Biochemist: Our target is the Brix domain of Ribosome production factor 1 from Saccharomyces cerevisiae, and the binder is a nanobody.

Target sequence: PKIFLTTNVNAKKSAYEFANILIEILPNVTFVKRKFGYKLKEISDICIKRNFTDIVIINEDKKKVTGLTFIHLPEGPTFYFKLSSFVEVKKIVGHGRPTSHIPELILNNFQTRLGQTVGRLFQSILPQNPDIEGRQVITLHNQRDYIFFRRHRYVFKDNERVGLQELGPQFTLKLKRLQRGIKE

Starting nanobody: EVQLVESGGGLVQPGGSLTLSCAASGFTDSILVSAWYRQAPGKKRELVAGIYPKGRTAYADSVKGRFTISRDNAKNSVYLQMNSLRAEDTAVYYCAAQGLSRPRGRATDYWGQGTLVTVSS

What is the site like?

Structural biologist: It is mostly beta strands, with neighbouring loops and a little helix. Every complex we discuss is a computed model, so every outcome is a prediction rather than a measurement. Numbering runs sequentially along each chain, without an antibody scheme.

Biochemist: The first trial makes Y52F in CDR2 and Q98E in CDR3. What happens?

Structural biologist: It ties with the start, which remains the incumbent, our best design so far. Neither has a reliable placement on the target, so removing a hydroxyl and adding a negative charge leaves no contacts to interpret.

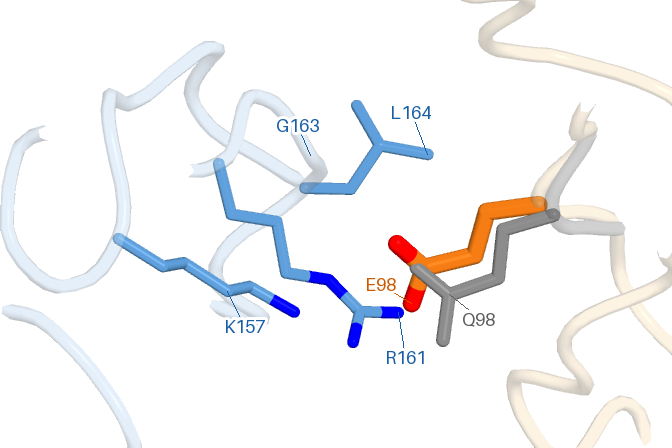
Q98E with the old binder laid onto the new pose, showing the old side chain in gray, the new in orange, and target Lys157, Arg161, Gly163 and Leu164 in blue. Dashes in these pictures mark polar contacts in a single prediction; a bond that most other predictions lack is treated as absent in the text.

Biochemist: What about V33W in CDR1, with Y52F?

Structural biologist: That fares just as poorly. Even with tryptophan's broad ring, the model finds no convincing way to dock, and the start stays.

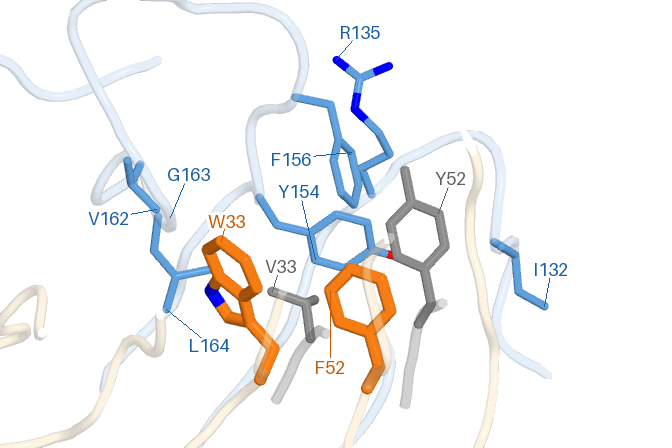
V33W and Y52F with target residues including Tyr154, Phe156 and Val162.

Biochemist: And P53A with A58V, both in CDR2?

Structural biologist: This trial comes out far ahead in the prediction and becomes the incumbent. There is now a credible pose, with binder Val58 against target Phe156 and Ala53 grazing target Ile106 and Tyr154. Valine may offer the aromatic ring more nonpolar surface, while losing proline may free the loop, but their contributions cannot be separated.

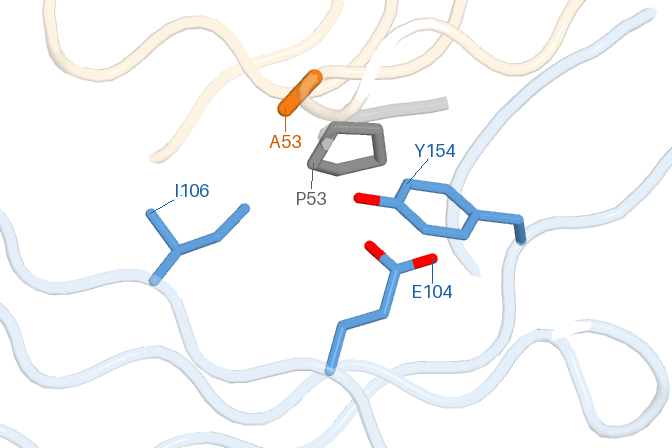
P53A with target Glu104, Ile106 and Tyr154.

Biochemist: On that background, what do D29A in CDR1 and K54L in CDR2 do?

Structural biologist: They come out about level and are not kept. Binder Asp29 only brushes the target, whereas Ala29 makes a backbone hydrogen bond to target Asn108. Leu54 rests against target Glu104 as the lysine does, suggesting that this contact does not require a positive charge.

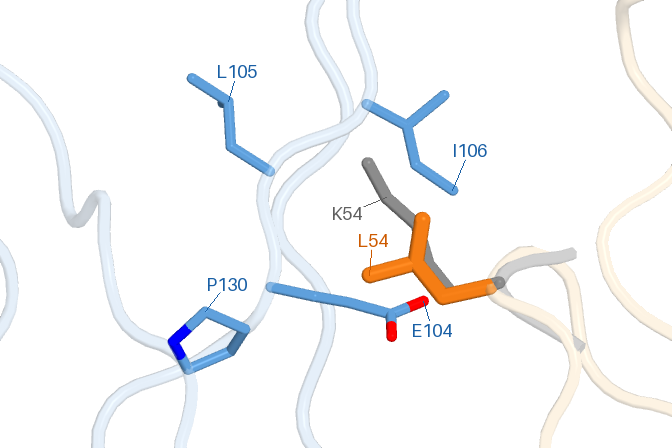
K54L with target Glu104, Leu105, Ile106 and Pro130.

Biochemist: How about Y52M with Q98W?

Structural biologist: Roughly even, so the incumbent stands. Flexible Met52 keeps the tyrosine's contact with target Tyr154 and adds Phe156. Trp98, like the glutamine, lies against target Gly163 and Leu164, but its hydrogen bond goes to the backbone of Val162 instead of Leu164. Each replacement seems to do much the same job as its predecessor.

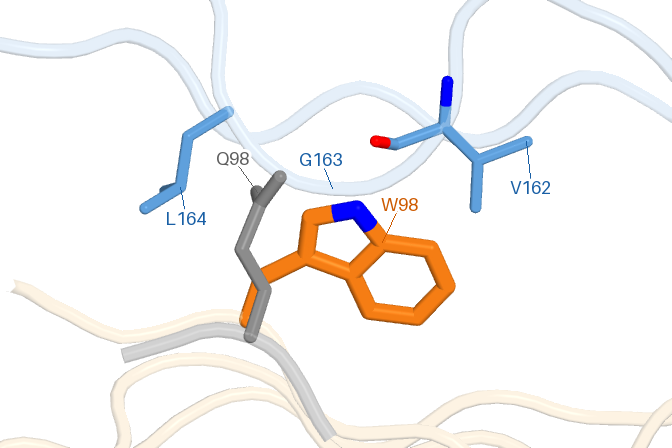
Q98W with target Val162, Gly163 and Leu164.

Biochemist: And F27H in CDR1 with K54Y?

Structural biologist: The prediction hardly moves, and neither is retained. The more polar His27 gives up phenylalanine's contact with target His141, while Tyr54 extends beyond target Glu104 to Pro130 and Ile132. The loss and gain may cancel, or both may matter little.

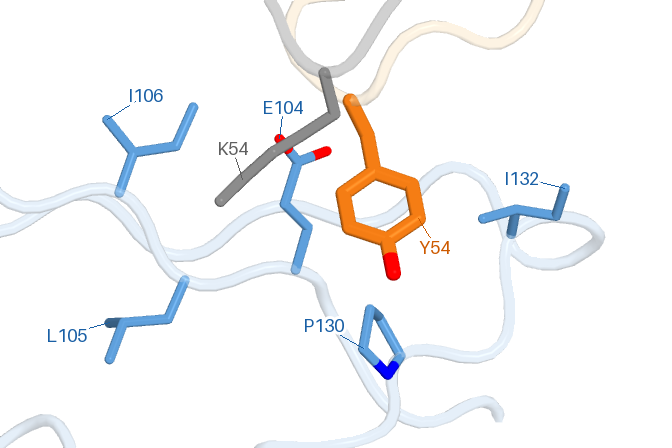
K54Y with target residues including Glu104, Pro130 and Ile132.

Biochemist: What comes of S34N in CDR1 with Y52F?

Structural biologist: The pair comes out ahead in the prediction, and both carry forward. Binder Phe52 keeps target Tyr154 and adds Val162, so shedding the hydroxyl may suit this hydrophobic patch once the binder is seated. Neither serine nor asparagine at binder position 34 touches the target consistently, though an indirect effect is possible. Elsewhere, binder Leu100 gains target His152, and binder Ala107 gains target Leu164.

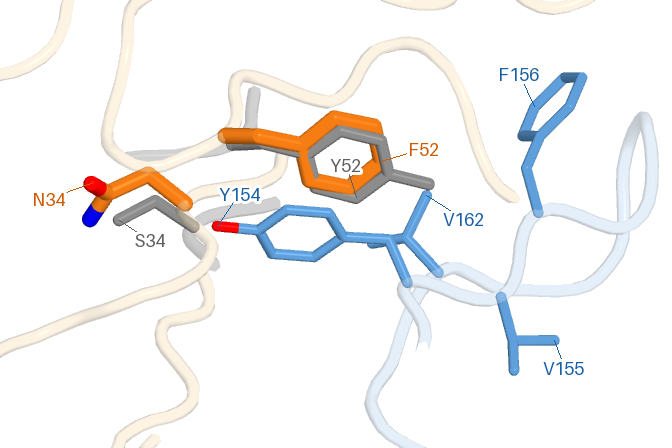
Y52F and S34N with target Tyr154, Val155, Phe156 and Val162.

Biochemist: What about V58Y and Y59K in CDR2?

Structural biologist: They come out behind and are dropped. Tyr58 still meets target Phe156, but Lys59 loses the old tyrosine's light touch on that ring. Binder Leu47 also loses target Asn159 and Glu160, although binder Lys44 gains a salt bridge to that glutamate. Extra bulk at position 58 might disturb the nearby packing, but the new lysine could also be responsible.

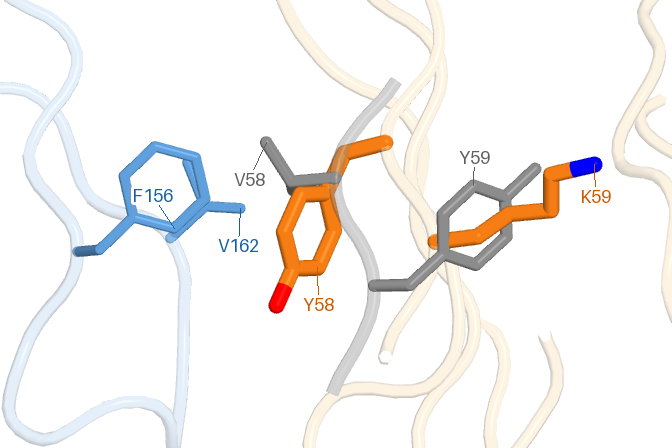
V58Y and Y59K with target Phe156 and Val162.

Biochemist: And L32F in CDR1 with K54W?

Structural biologist: The prediction puts this behind the incumbent. Phe32 keeps target Thr139 but trades Leu164 for His141. Trp54 meets target Ile106 and Val137, giving up the lysine's contact with Glu104 and its hydrogen bond to the Leu105 backbone. The whole pose shifts, perhaps to make room for the larger rings.

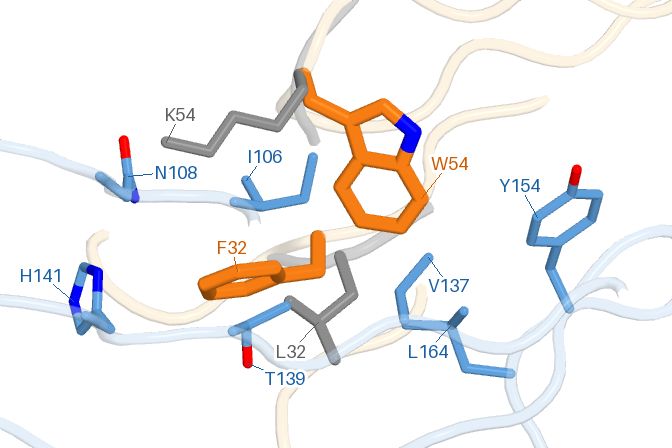
L32F and K54W, the old binder laid onto the new pose, with target residues including Ile106, Val137, Thr139 and His141.

Biochemist: How does S30I in CDR1 fare with P103R in CDR3?

Structural biologist: About level, leaving the incumbent in place. Ile30 exchanges serine's hydrogen bond to target Asn108 for packing against Asn108 and His141. Arg103 loses the proline's contact with target Phe148 and finds no stable partner. A gain in one loop could be masking a loss in the other.

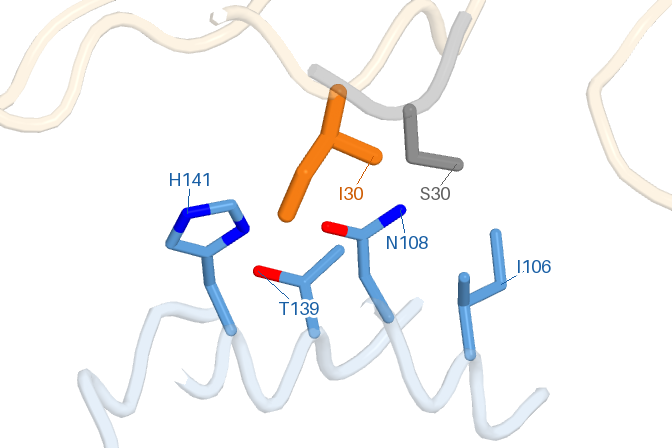
S30I with target Ile106, Asn108, Thr139 and His141.

Biochemist: What about D29E, with R104E in CDR3?

Structural biologist: Essentially a draw, so neither stays. Either acid at binder position 29 only skims target Asn108. Binder position 104 hydrogen-bonds to target Arg150 through its own backbone before and after, which may explain why reversing the side chain's charge is tolerated.

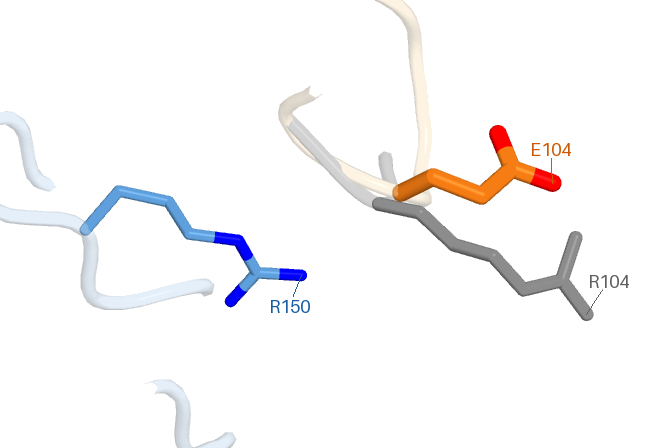
R104E with target Arg150.

Biochemist: And L32W with F52R?

Structural biologist: That trial comes out far behind in the prediction and is discarded. In the incumbent, Leu32 sits against target Thr139 and Leu164, and Phe52 against target Tyr154 and Val162; the variant has no trustworthy pose. Tryptophan may crowd the first patch, or arginine may bring an unpaired charge into the second.

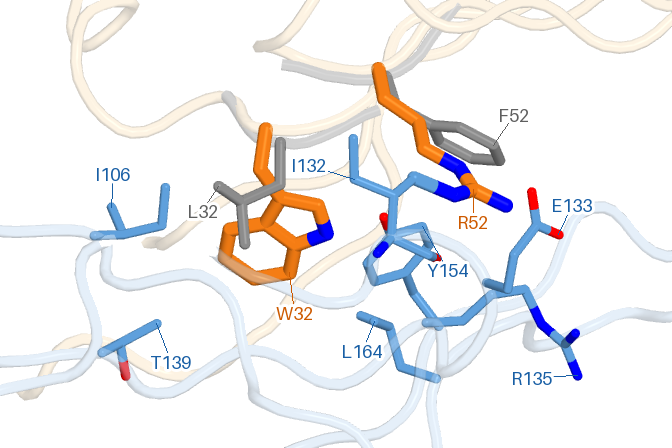
L32W and F52R, the old binder laid onto the new pose, with target residues including Thr139, Tyr154 and Leu164.

Biochemist: What do R56F in CDR2 and G105E in CDR3 give?

Structural biologist: They fall behind, and the incumbent holds. Phe56 leans on target Ile132 and Arg135, but its ring cannot reproduce arginine's hydrogen bond to the Ile132 backbone. Glu105 loses glycine's faint contact with target Arg150 and His152, forming no salt bridge despite its charge. Either loss could contribute.

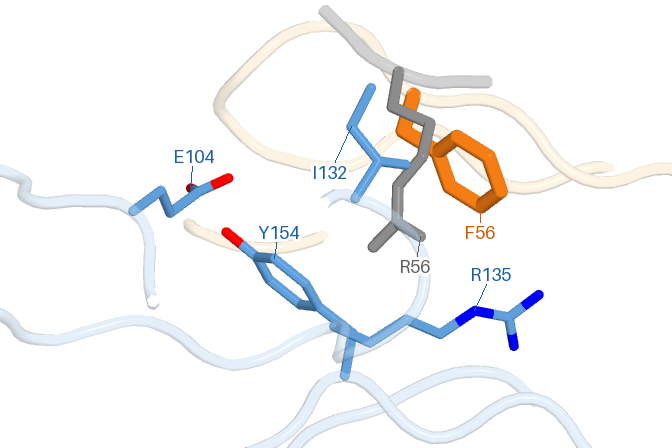
R56F with target Glu104, Ile132, Arg135 and Tyr154.

Biochemist: How about Q98L and A107F, both in CDR3?

Structural biologist: They land far behind, and neither is kept. In the incumbent, Gln98 and Ala107 both touch target Leu164, and the glutamine hydrogen-bonds to its backbone; the variant cannot be placed reliably. A leucine side chain cannot make that bond, and phenylalanine may be too large for alanine's space.

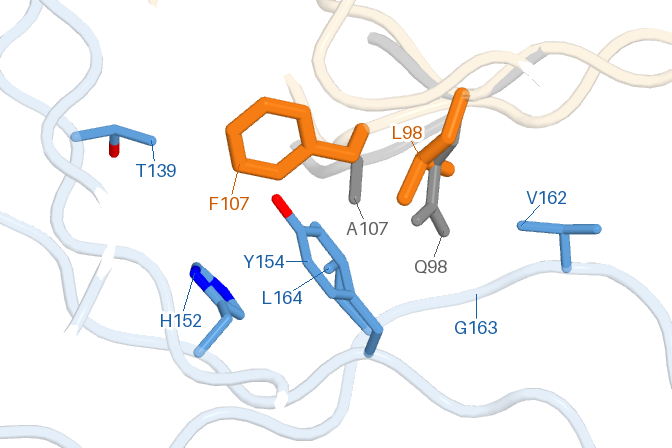
Q98L and A107F, the old binder laid onto the new pose, with target residues including His152, Gly163 and Leu164.

Biochemist: And S30I with G105M?

Structural biologist: This pair comes out ahead in the prediction and takes over. Ile30 replaces serine's hydrogen bond with packing against target Asn108, Thr139 and His141. Where glycine hardly reaches the target, Met105 lies against its His141, Phe148 and Arg150, and makes a backbone hydrogen bond to that arginine. A flexible nonpolar chain plausibly fills unused space there. Since S30I is level when paired with P103R, methionine is a tempting explanation, but no trial isolates it.

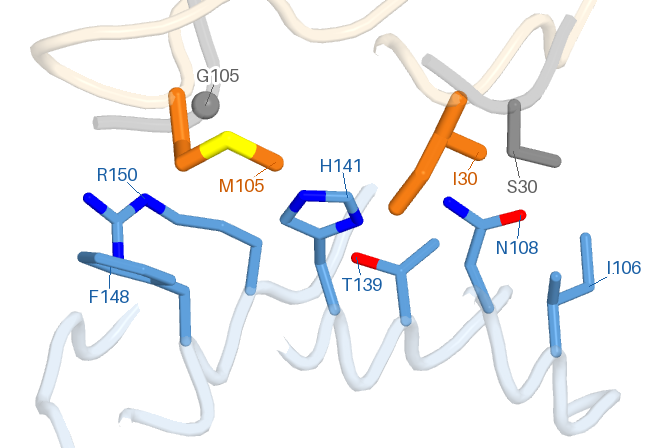
S30I and G105M with target residues including Asn108, Thr139, His141, Phe148 and Arg150.

Biochemist: Which design is best overall?

Structural biologist: That last one, which comes out far ahead of the start in the prediction and has a confidently modelled interface. It carries S30I, S34N, Y52F, P53A, A58V and G105M.

Final nanobody: EVQLVESGGGLVQPGGSLTLSCAASGFTDIILVNAWYRQAPGKKRELVAGIFAKGRTVYADSVKGRFTISRDNAKNSVYLQMNSLRAEDTAVYYCAAQGLSRPRMRATDYWGQGTLVTVSS

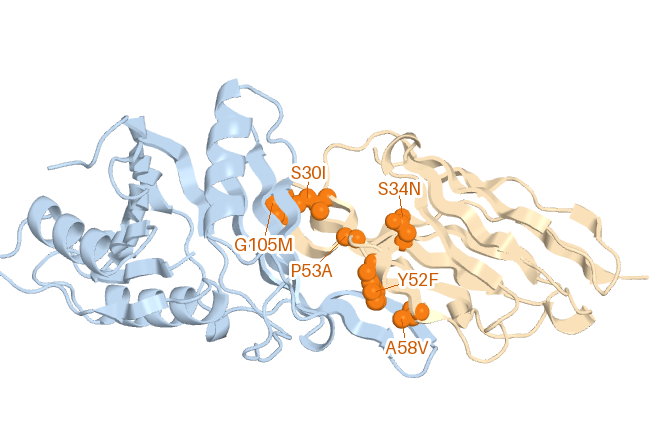
The whole final complex, with the target in pale blue, the binder in pale orange, and side chains that differ from the start as orange spheres.

Biochemist: So what does this target want from a binder?

Structural biologist: The predictions favor well-sized nonpolar side chains across its strands. Binder Val33, Phe52, Val58 and framework Leu47 cover the patch around target Tyr154, Phe156 and Val162, with alanine at binder position 53 alongside. Binder Ile30, Leu32, Leu100 and Met105 cover the area around target Thr139, His141 and Arg150. They also favor side chains that hydrogen-bond to the target's backbone, notably binder Arg56 and Gln98, while binder positions 29 and 104 look tolerant.

They argue against large rings at binder positions 32, 58 and 107, tryptophan at 54, arginine at 52, lysine at 59, glutamate at 105, and purely nonpolar side chains at 56 and 98. Each warning comes from paired replacements, so the blame on any single one is an inference.